Biochemist: The site on this target mixes acidic loop residues, greasy valines and a methionine, and a helix face lined with glutamines. A binder has to answer charge, cover nonpolar surface and satisfy polar side chains, all at once. The target is xanthine phosphoribosyltransferase from Pseudomonadota, an enzyme of purine salvage, and the starting binder is a nanobody. Both are numbered sequentially along the chains shown.

Target sequence: MTYTKLHVSWEEAAALAEKLAEQLMPRRDEFRTIIAITRGGMVPATIIARRLDIKYVDTVGISSYEDKVQGEVQVIKTIPGNGEGCLVIDDLVDKGTTAQVVRQMLPKSVIAVLYAKPSGKPFADIAVKDIPQDVWIEFPWE

Starting nanobody: QVQLVESGGGLVQAEGSLRLSCLVSGDVPMIIYLGWYRQAPGKQREFVARIWGDGTTEYADSVRGRFTISKDNSKKTLYLQMGSLQPEDTAVYYCRLLSLRPYWGQGTQVTVSS

Backbone model:
């Protein structure tokens, strides 16, 4: 199996976050809280929260579960409620497992990402840029 | 004090069937999903099937069409109906609950003889 590496610059990542904020602006009044998926969503969420002028920012922590269970995740931190009024931000949706966990915990939330791969795209409500499934993406905050 | 107890494993001939059960006890604040995983000797534990809180089901490609996951909320029990079993399905099968933290059962052995 071969794949291409994509190194995302700080400038490119910021530009995509600005573009996502522009797409969300008409819906700004739907959102009272920005939720960053830690850690990869934190930088994009900061930019979007500023552009939408939303001061309430919280986090949801979802990470890889132990190396011995391939493809699994665990919940490190969540928030109360059903996600109503919440805009959830992450940097990438790959296979969509993280997004599906968020959907179960926060069913009323809106999930927006910078990049989407085909397998994960159906689980995000909004994605700015599509990339192929076999691309290895490295963000500047990694 | 959440506990997961698997049962229904055993020895079965190829092309046979088994039904695994997993009893969920204790207070569970939120069920994100319930699922089955398996581990064959010398291999990593792998995903078999899961049922999400909204009822959506998901299967590994290797078992799709042969295995059926289901749950009975009144009995707090997760099931795995395994059909058309092959020797490659031999493994310890584990029940998993993803709530605010993950929980695992102790496992039940399934052995498929040829």
């Amino acid at each position: 199996m071969t794949y291409t590496k994509l190194h995302v610059s700080w400038e490119e990542a910021a530009a995509l976050a600005e573009k996502l904020a522009e797409q969300l602006m008409p819906r700004r009044d739907e959102f009272r809280t920005i939720i960053a998926i830690t850690r990869g969503g934190m930088v994009p969420a900061t930019i979007i929260a500023r552009r939408l002028d939303i001061k309430y920012v919280d986090t949801v922590g979802i990470s890889s579960y132990e190396d011995k269970v391939q493809g699994e995740v665990q919940v490190i931190k969540t928030i109360p409620g059903n996600g109503e009024g919440c805009l959830v931000i992450d940097d990438l949706v790959d296979k969509g497992t993280t997004a599906q966990v968020v959907r179960q915990m926060l069913p009323k939330s809106v999930i927006a990402v910078l990049y989407a791969k085909p397998s994960g795209k159906p689980f995000a409500d909004i994605a700015v840029k599509d990339i192929p499934q076999d691309v290895w993406i490295e963000f500047p905050w990694e | 004090q959440v506990q997961l107890v698997e049962s229904g494993g055993g020895l079965v001939q190829a092309e046979g069937s088994l039904r695994l059960s997993c009893l969920v006890s204790g207070d569970v604040p939120m069920i994100i999903y319930l699922g089955w995983y398996r581990q064959a000797p010398g291999k990593q534990r792998e995903f078999v099937a899961r049922i999400w809180g909204d009822g959506t089901t998901e299967y590994a490609d290797s078992v799709r069409g042969r295995f059926t996951i289901s749950k009975d909320n009144s009995k707090k029990t997760l099931y795995l109906q395994m059909g058309s079993l092959q020797p490659e399905d031999t493994a310890v099968y584990y029940c998993r609950l993803l709530s605010l933290r993950p929980y695992w059962g102790q496992g039940t052995q399934v052995t498929v003889s040829s």

Structural biologist: The poses are computer models, and every outcome here comes from predicted interface scores, not measured affinities. Whether any of these designs really binds is unknown.

Biochemist: The first trial makes two swaps in the starting design: M30T in CDR1 and R96I in CDR3. How does the pair fare?

Structural biologist: The predicted effect is negative, so the starting design remains the current lead. There, M30 lies against the target's M105, while R96 forms a salt bridge with E72 and a hydrogen bond to the backbone of V73. The variant's pose is too uncertain to read new contacts. Isoleucine has no charge to offer E72, which probably hurts, though M30T may contribute.

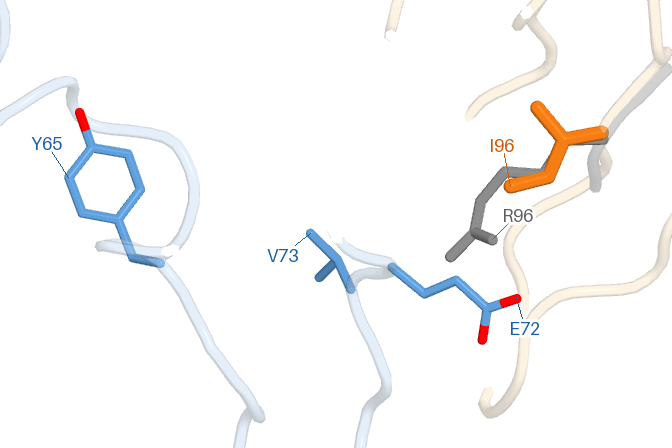
Close-up of R96I near target residues Y65, E72 and V73, with the old side chain gray, the new one orange and the target blue. In every panel, a dashed line is a polar contact in that particular model; some don't hold up in repeat predictions, and the text doesn't count them.

Biochemist: Next, D54E in CDR2 comes with L100F in CDR3. What do the predictions say?

Structural biologist: A predicted loss, and the current lead stands. D54 hydrogen-bonds to the target's Q104 through both its backbone and its side chain, whereas L100 only grazes V75 and T78. No replacement contacts can be read with confidence. Glutamate keeps the negative charge but is longer, so size may matter at 54; the trial can't separate that from L100F.

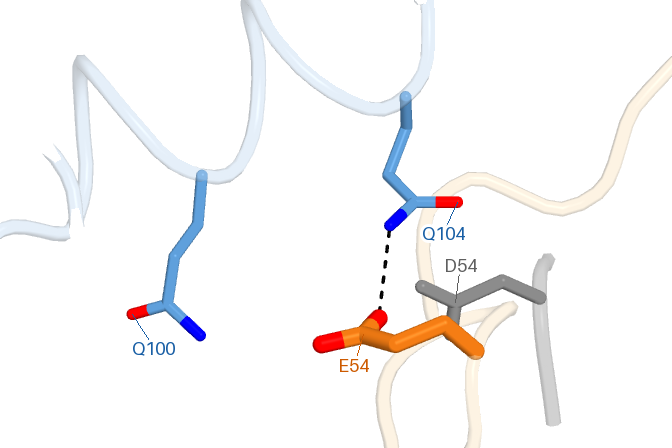
Close-up of D54E near target residues Q100 and Q104.

Biochemist: What if two CDR2 neighbours change together, G53D and D54T?

Structural biologist: This variant scores below the current lead, which is kept. The backbones of G53 and D54 both hydrogen-bond to Q104, and D54's side chain adds another bond. Together the swaps shift the negative charge one position along the loop, which may disturb that arrangement. The new pose is too unsure to confirm it.

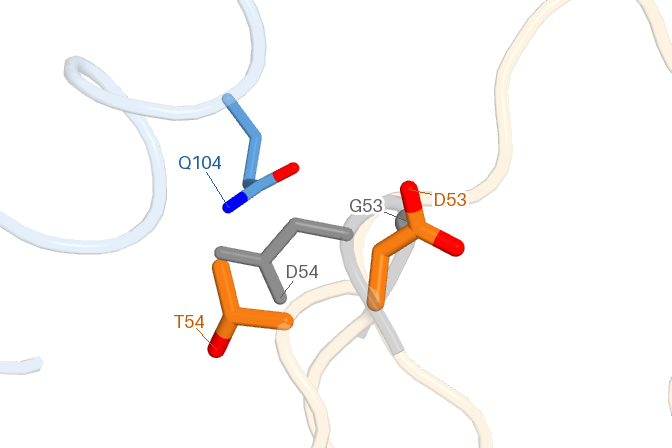
Close-up of G53D and D54T near target residue Q104.

Biochemist: Now I31V in CDR1 and T56N in CDR2. Does this pair change anything?

Structural biologist: It brings a predicted gain, so V31 and N56 are carried forward in a new current lead. Neither position has a lasting target contact before or after the swaps. The visible change is at W52, which gains a hydrogen bond to the target's Q100. How the swaps lead to that, and which one matters, the contacts don't show.

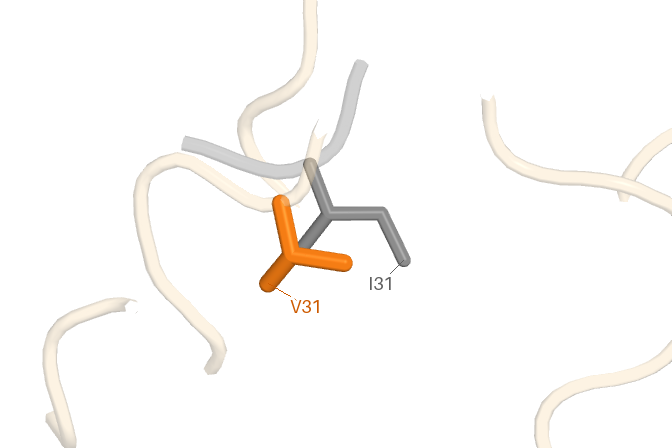
Close-up of I31V, with no target residue close enough to be drawn.

Biochemist: With that lead, W52F in CDR2 is tried alongside R101G in CDR3. What is the result?

Structural biologist: A large predicted loss; the current lead is unchanged. W52 lies against Q100, V101 and Q104 and hydrogen-bonds to Q100. Phenylalanine stays aromatic but has no polar group to make that bond. R101 has no lasting target contact, yet glycine there could still matter, and the uncertain pose doesn't settle which swap costs more.

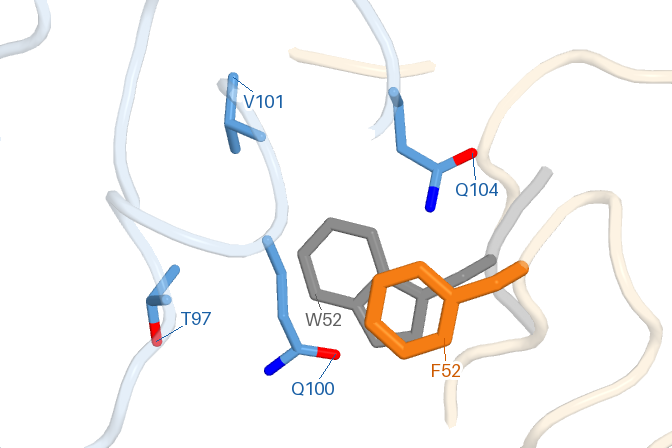
Close-up of W52F, laid onto the earlier design's pose, near target residues T97, Q100, V101 and Q104.

Biochemist: And M30S in CDR1 with W52L in CDR2?

Structural biologist: It scores far below the current lead, which stays. Serine gives up the greasy side chain that M30 sets against M105. Leucine is nonpolar but neither aromatic nor able to hydrogen-bond to Q100 as W52 does. Losing both features probably weakens the modelled contact with the helix, although no dependable new pose shows it.

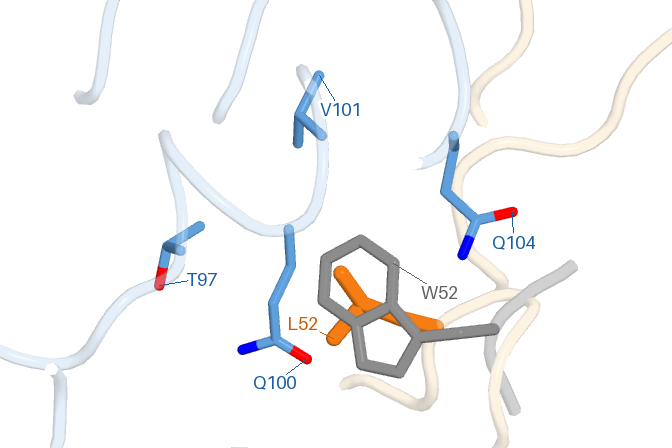
Close-up of W52L near target residues T97, Q100, V101 and Q104.

Biochemist: W52F returns, this time with L98H in CDR3. Does the new partner alter the picture?

Structural biologist: The prediction is again a loss, though not a large one, and the current lead holds. Here the contacts are readable. F52 still covers Q100, V101 and Q104 but loses the bond to Q100. H98 gains a hydrogen bond to V73's backbone, where L98 had only brushed V73 and V101. Elsewhere F47 and E58 pick up contacts with the target, while R45 lets go of V69 and D54 loses its bonds to Q104. The losses may outweigh the gains, but contacts alone can't prove it.

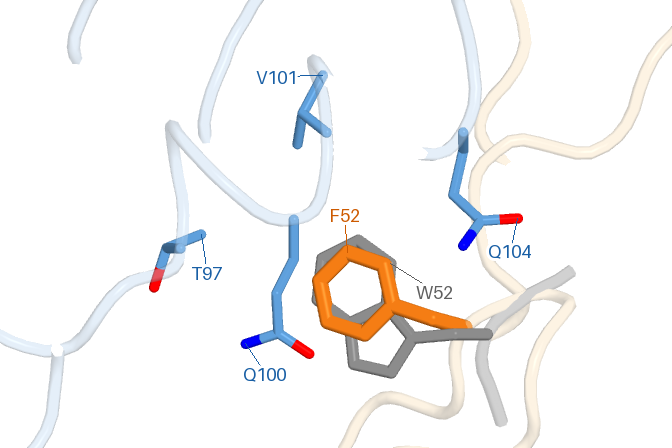
Close-up of W52F near target residues T97, Q100, V101 and Q104.

Biochemist: Next come D54L in CDR2 and L100F in CDR3. How do they score?

Structural biologist: Far below the current lead, so neither is kept. Leucine has no polar group to replace the side-chain bond from D54 to Q104, a likely part of the cost. L100 sits only lightly near V75, T78 and M105, and what F100 does there can't be told from the unsettled pose.

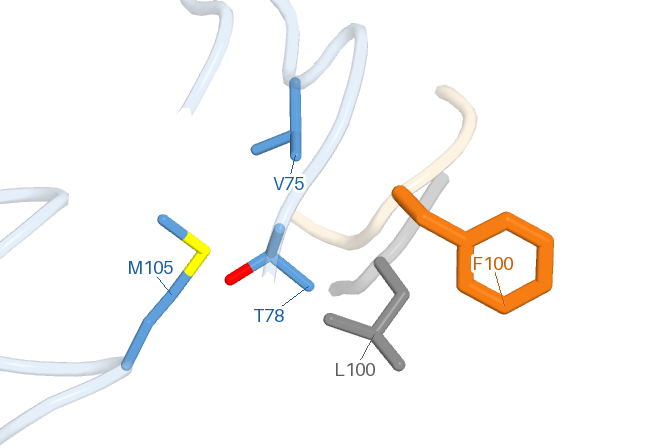
Close-up of L100F, laid onto the earlier design's pose, near target residues V75, T78 and M105.

Biochemist: What about two more CDR3 positions, S99K and P102I?

Structural biologist: The predicted effect is strongly negative, and the lead is retained. S99 only skims V75, and P102 only skims Y65. Lysine brings a positive charge close to a nonpolar valine, which may be unwelcome. Such light contacts don't explain the size of the drop, and the variant's own contacts can't be trusted.

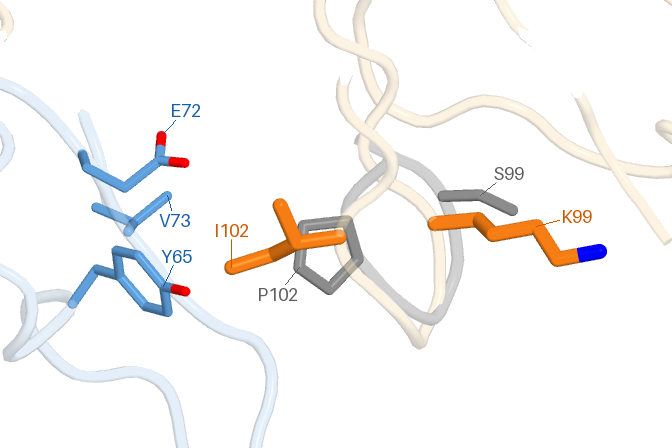
Close-up of S99K and P102I near target residues Y65, E72 and V73.

Biochemist: Then M30Y in CDR1 with R96Y in CDR3, two tyrosines at once?

Structural biologist: A large predicted loss, leaving the lead as it was. R96 rests against E72, forms a salt bridge with it and hydrogen-bonds to V73's backbone. Tyrosine is neutral, so the salt bridge can't survive, and that probably hurts. M30Y also replaces the contact with M105, so the blame may be shared.

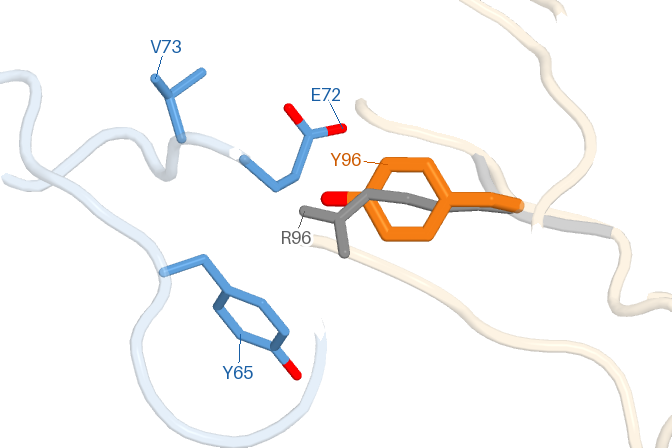
Close-up of R96Y, laid onto the earlier design's pose, near target residues Y65, E72 and V73.

Biochemist: I32R in CDR1 and R50W in CDR2 take an arginine from one place and add one at another. What follows?

Structural biologist: The pair scores far below the current lead and is dropped. I32 sits against V101, Q104 and M105, while R50 forms a salt bridge with E72. The swaps put charge into a largely greasy contact and remove it opposite an acid, a probable double mismatch. The modelled pose isn't firm enough to show where either new side chain goes.

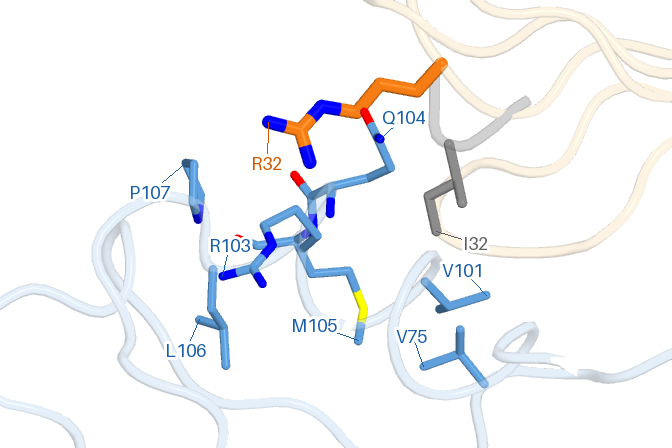
Close-up of I32R, laid onto the earlier design's pose, near target residues V75, V101, R103, Q104, M105, L106 and P107.

Biochemist: How about W52H in CDR2 with R96N in CDR3?

Structural biologist: Strongly negative by prediction, so W52 and R96 both stay. Histidine is smaller than the tryptophan that covers Q100, V101 and Q104. Asparagine is polar but uncharged, so it can't keep R96's salt bridge to E72. That lost charge is a likely cost, but the two swaps aren't separated and no reliable new contacts emerge.

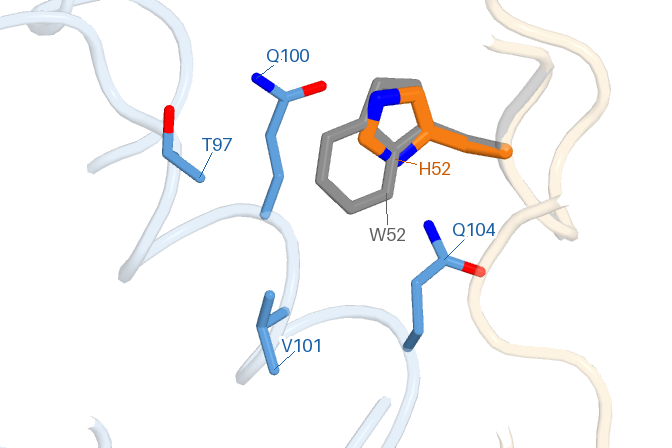
Close-up of W52H, laid onto the earlier design's pose, near target residues T97, Q100, V101 and Q104.

Biochemist: D54T now appears with L98Q, one swap in CDR2 and one in CDR3. Any better?

Structural biologist: No, this is another large predicted loss, and the current lead persists. Threonine is polar but lacks the charge of D54, which bonds to Q104 through backbone and side chain. L98 is only marginally in touch with V73 and V101, and glutamine makes that spot more polar. Either change could contribute; the pose gives no clear answer.

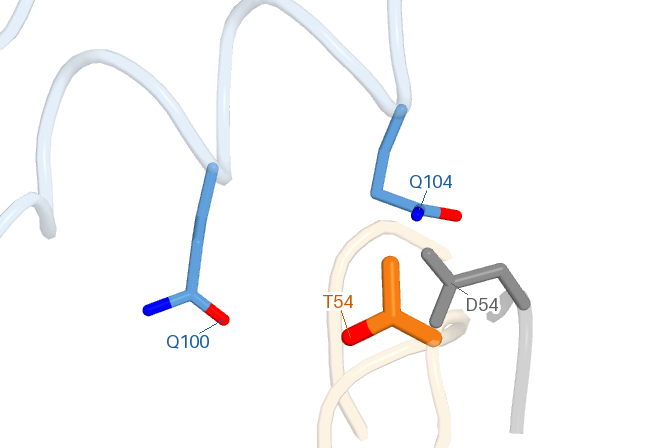
Close-up of D54T near target residues Q100 and Q104.

Biochemist: And D54L in CDR2 together with R96Y in CDR3?

Structural biologist: The variant falls far below the lead and isn't adopted. It removes two charged side chains: D54, bonded to Q104, and R96, paired with E72 and bonded to V73's backbone. Neither leucine nor tyrosine can restore the charge, which probably explains part of the drop. The replacement contacts remain unresolved.

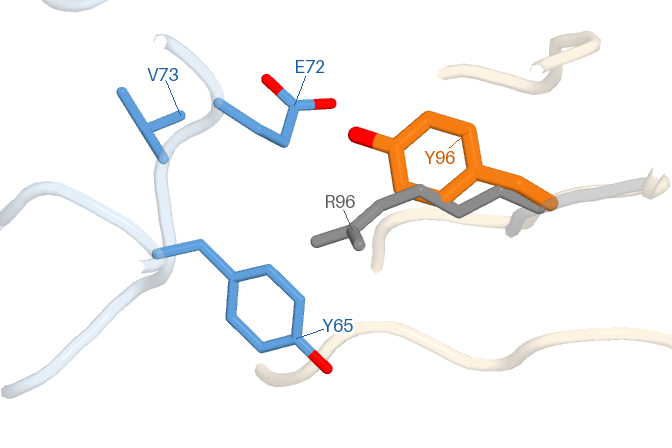
Close-up of R96Y, laid onto the earlier design's pose, near target residues Y65, E72 and V73.

Biochemist: In CDR1, M30L keeps a greasy side chain while I32T adds a polar one. What does the pair do?

Structural biologist: It gives a large predicted loss, and M30 and I32 remain. M30 touches M105; I32 touches V101, Q104 and M105. Threonine is less greasy than isoleucine, so I32T may suit this patch poorly. M30L can't be cleared, however, because the pose is uncertain and the swaps come together.

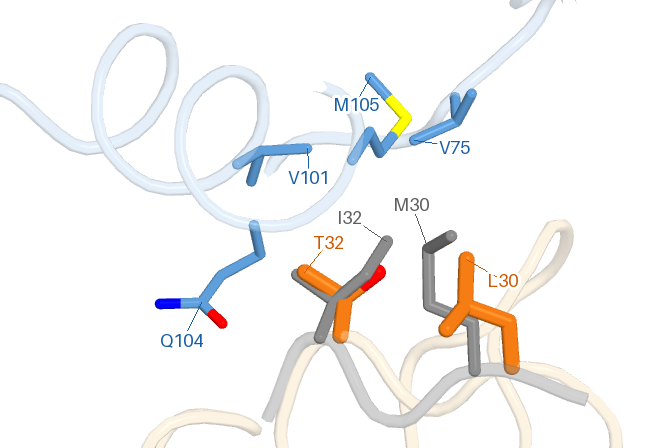
Close-up of M30L and I32T near target residues V75, V101, Q104 and M105.

Biochemist: Consider Y33L in CDR1 with W52F in CDR2. Where does that land?

Structural biologist: Far above the previous lead: a large predicted gain, so L33 and F52 are carried forward. Y33's hydrogen bond to E72 disappears, and L33 barely reaches V101. F52 lies against T97 and Q100, without W52's bond to Q100. Y37 also loses its bond to E72, but E46 now meets Q70, and F47 gains a backbone-to-backbone bond with Q70 and contact with G71. The added framework contacts may help compensate. W52F loses with two other partners, so the gain belongs to this combination, not to F52 alone.

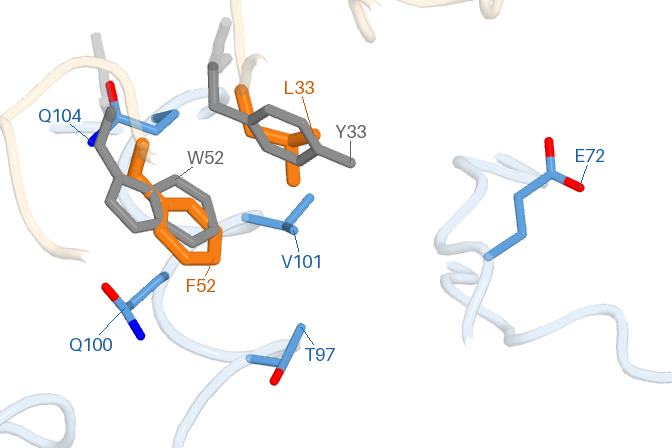
Close-up of Y33L and W52F near target residues E72, T97, Q100, V101 and Q104.

Biochemist: Which design is the overall best, and what does it carry?

Structural biologist: This one, with I31V, Y33L, W52F and T56N. It is predicted to be far better than the start, and its modelled interface is confident.

Final nanobody: QVQLVESGGGLVQAEGSLRLSCLVSGDVPMVILLGWYRQAPGKQREFVARIFGDGNTEYADSVRGRFTISKDNSKKTLYLQMGSLQPEDTAVYYCRLLSLRPYWGQGTQVTVSS

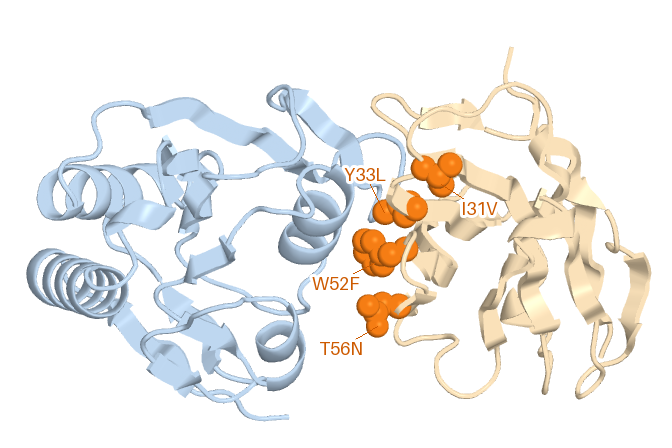
The whole final complex, with the target pale blue, the binder pale orange and the side chains that differ from the start as orange spheres.

Biochemist: So what does this target want from a binder?

Structural biologist: The predictions favor a positive charge at 96, facing E72: isoleucine, tyrosine and asparagine all lose there, though always beside another swap. R50 is also worth keeping; in the final model it bonds to G71's backbone. Position 32 favors a greasy side chain against V101 and M105, since arginine and threonine both come with large losses. M30 is best left alone, as even leucine fails in its pair.

At 52, an aromatic side chain looks best, but phenylalanine gains only alongside L33; leucine and histidine lose in their pairs. Keeping D54 is the safer choice, because glutamate, threonine and leucine all lose in company, even though its bonds to Q104 aren't among the final model's confident contacts. The framework matters too: Q44, R45, E46 and F47 line the target's loop from E66 to G71, and E58 bonds to T97 and Q100.

What to avoid is neutralizing R96, putting charge or polarity at 32, or judging a swap at 52 without its partner.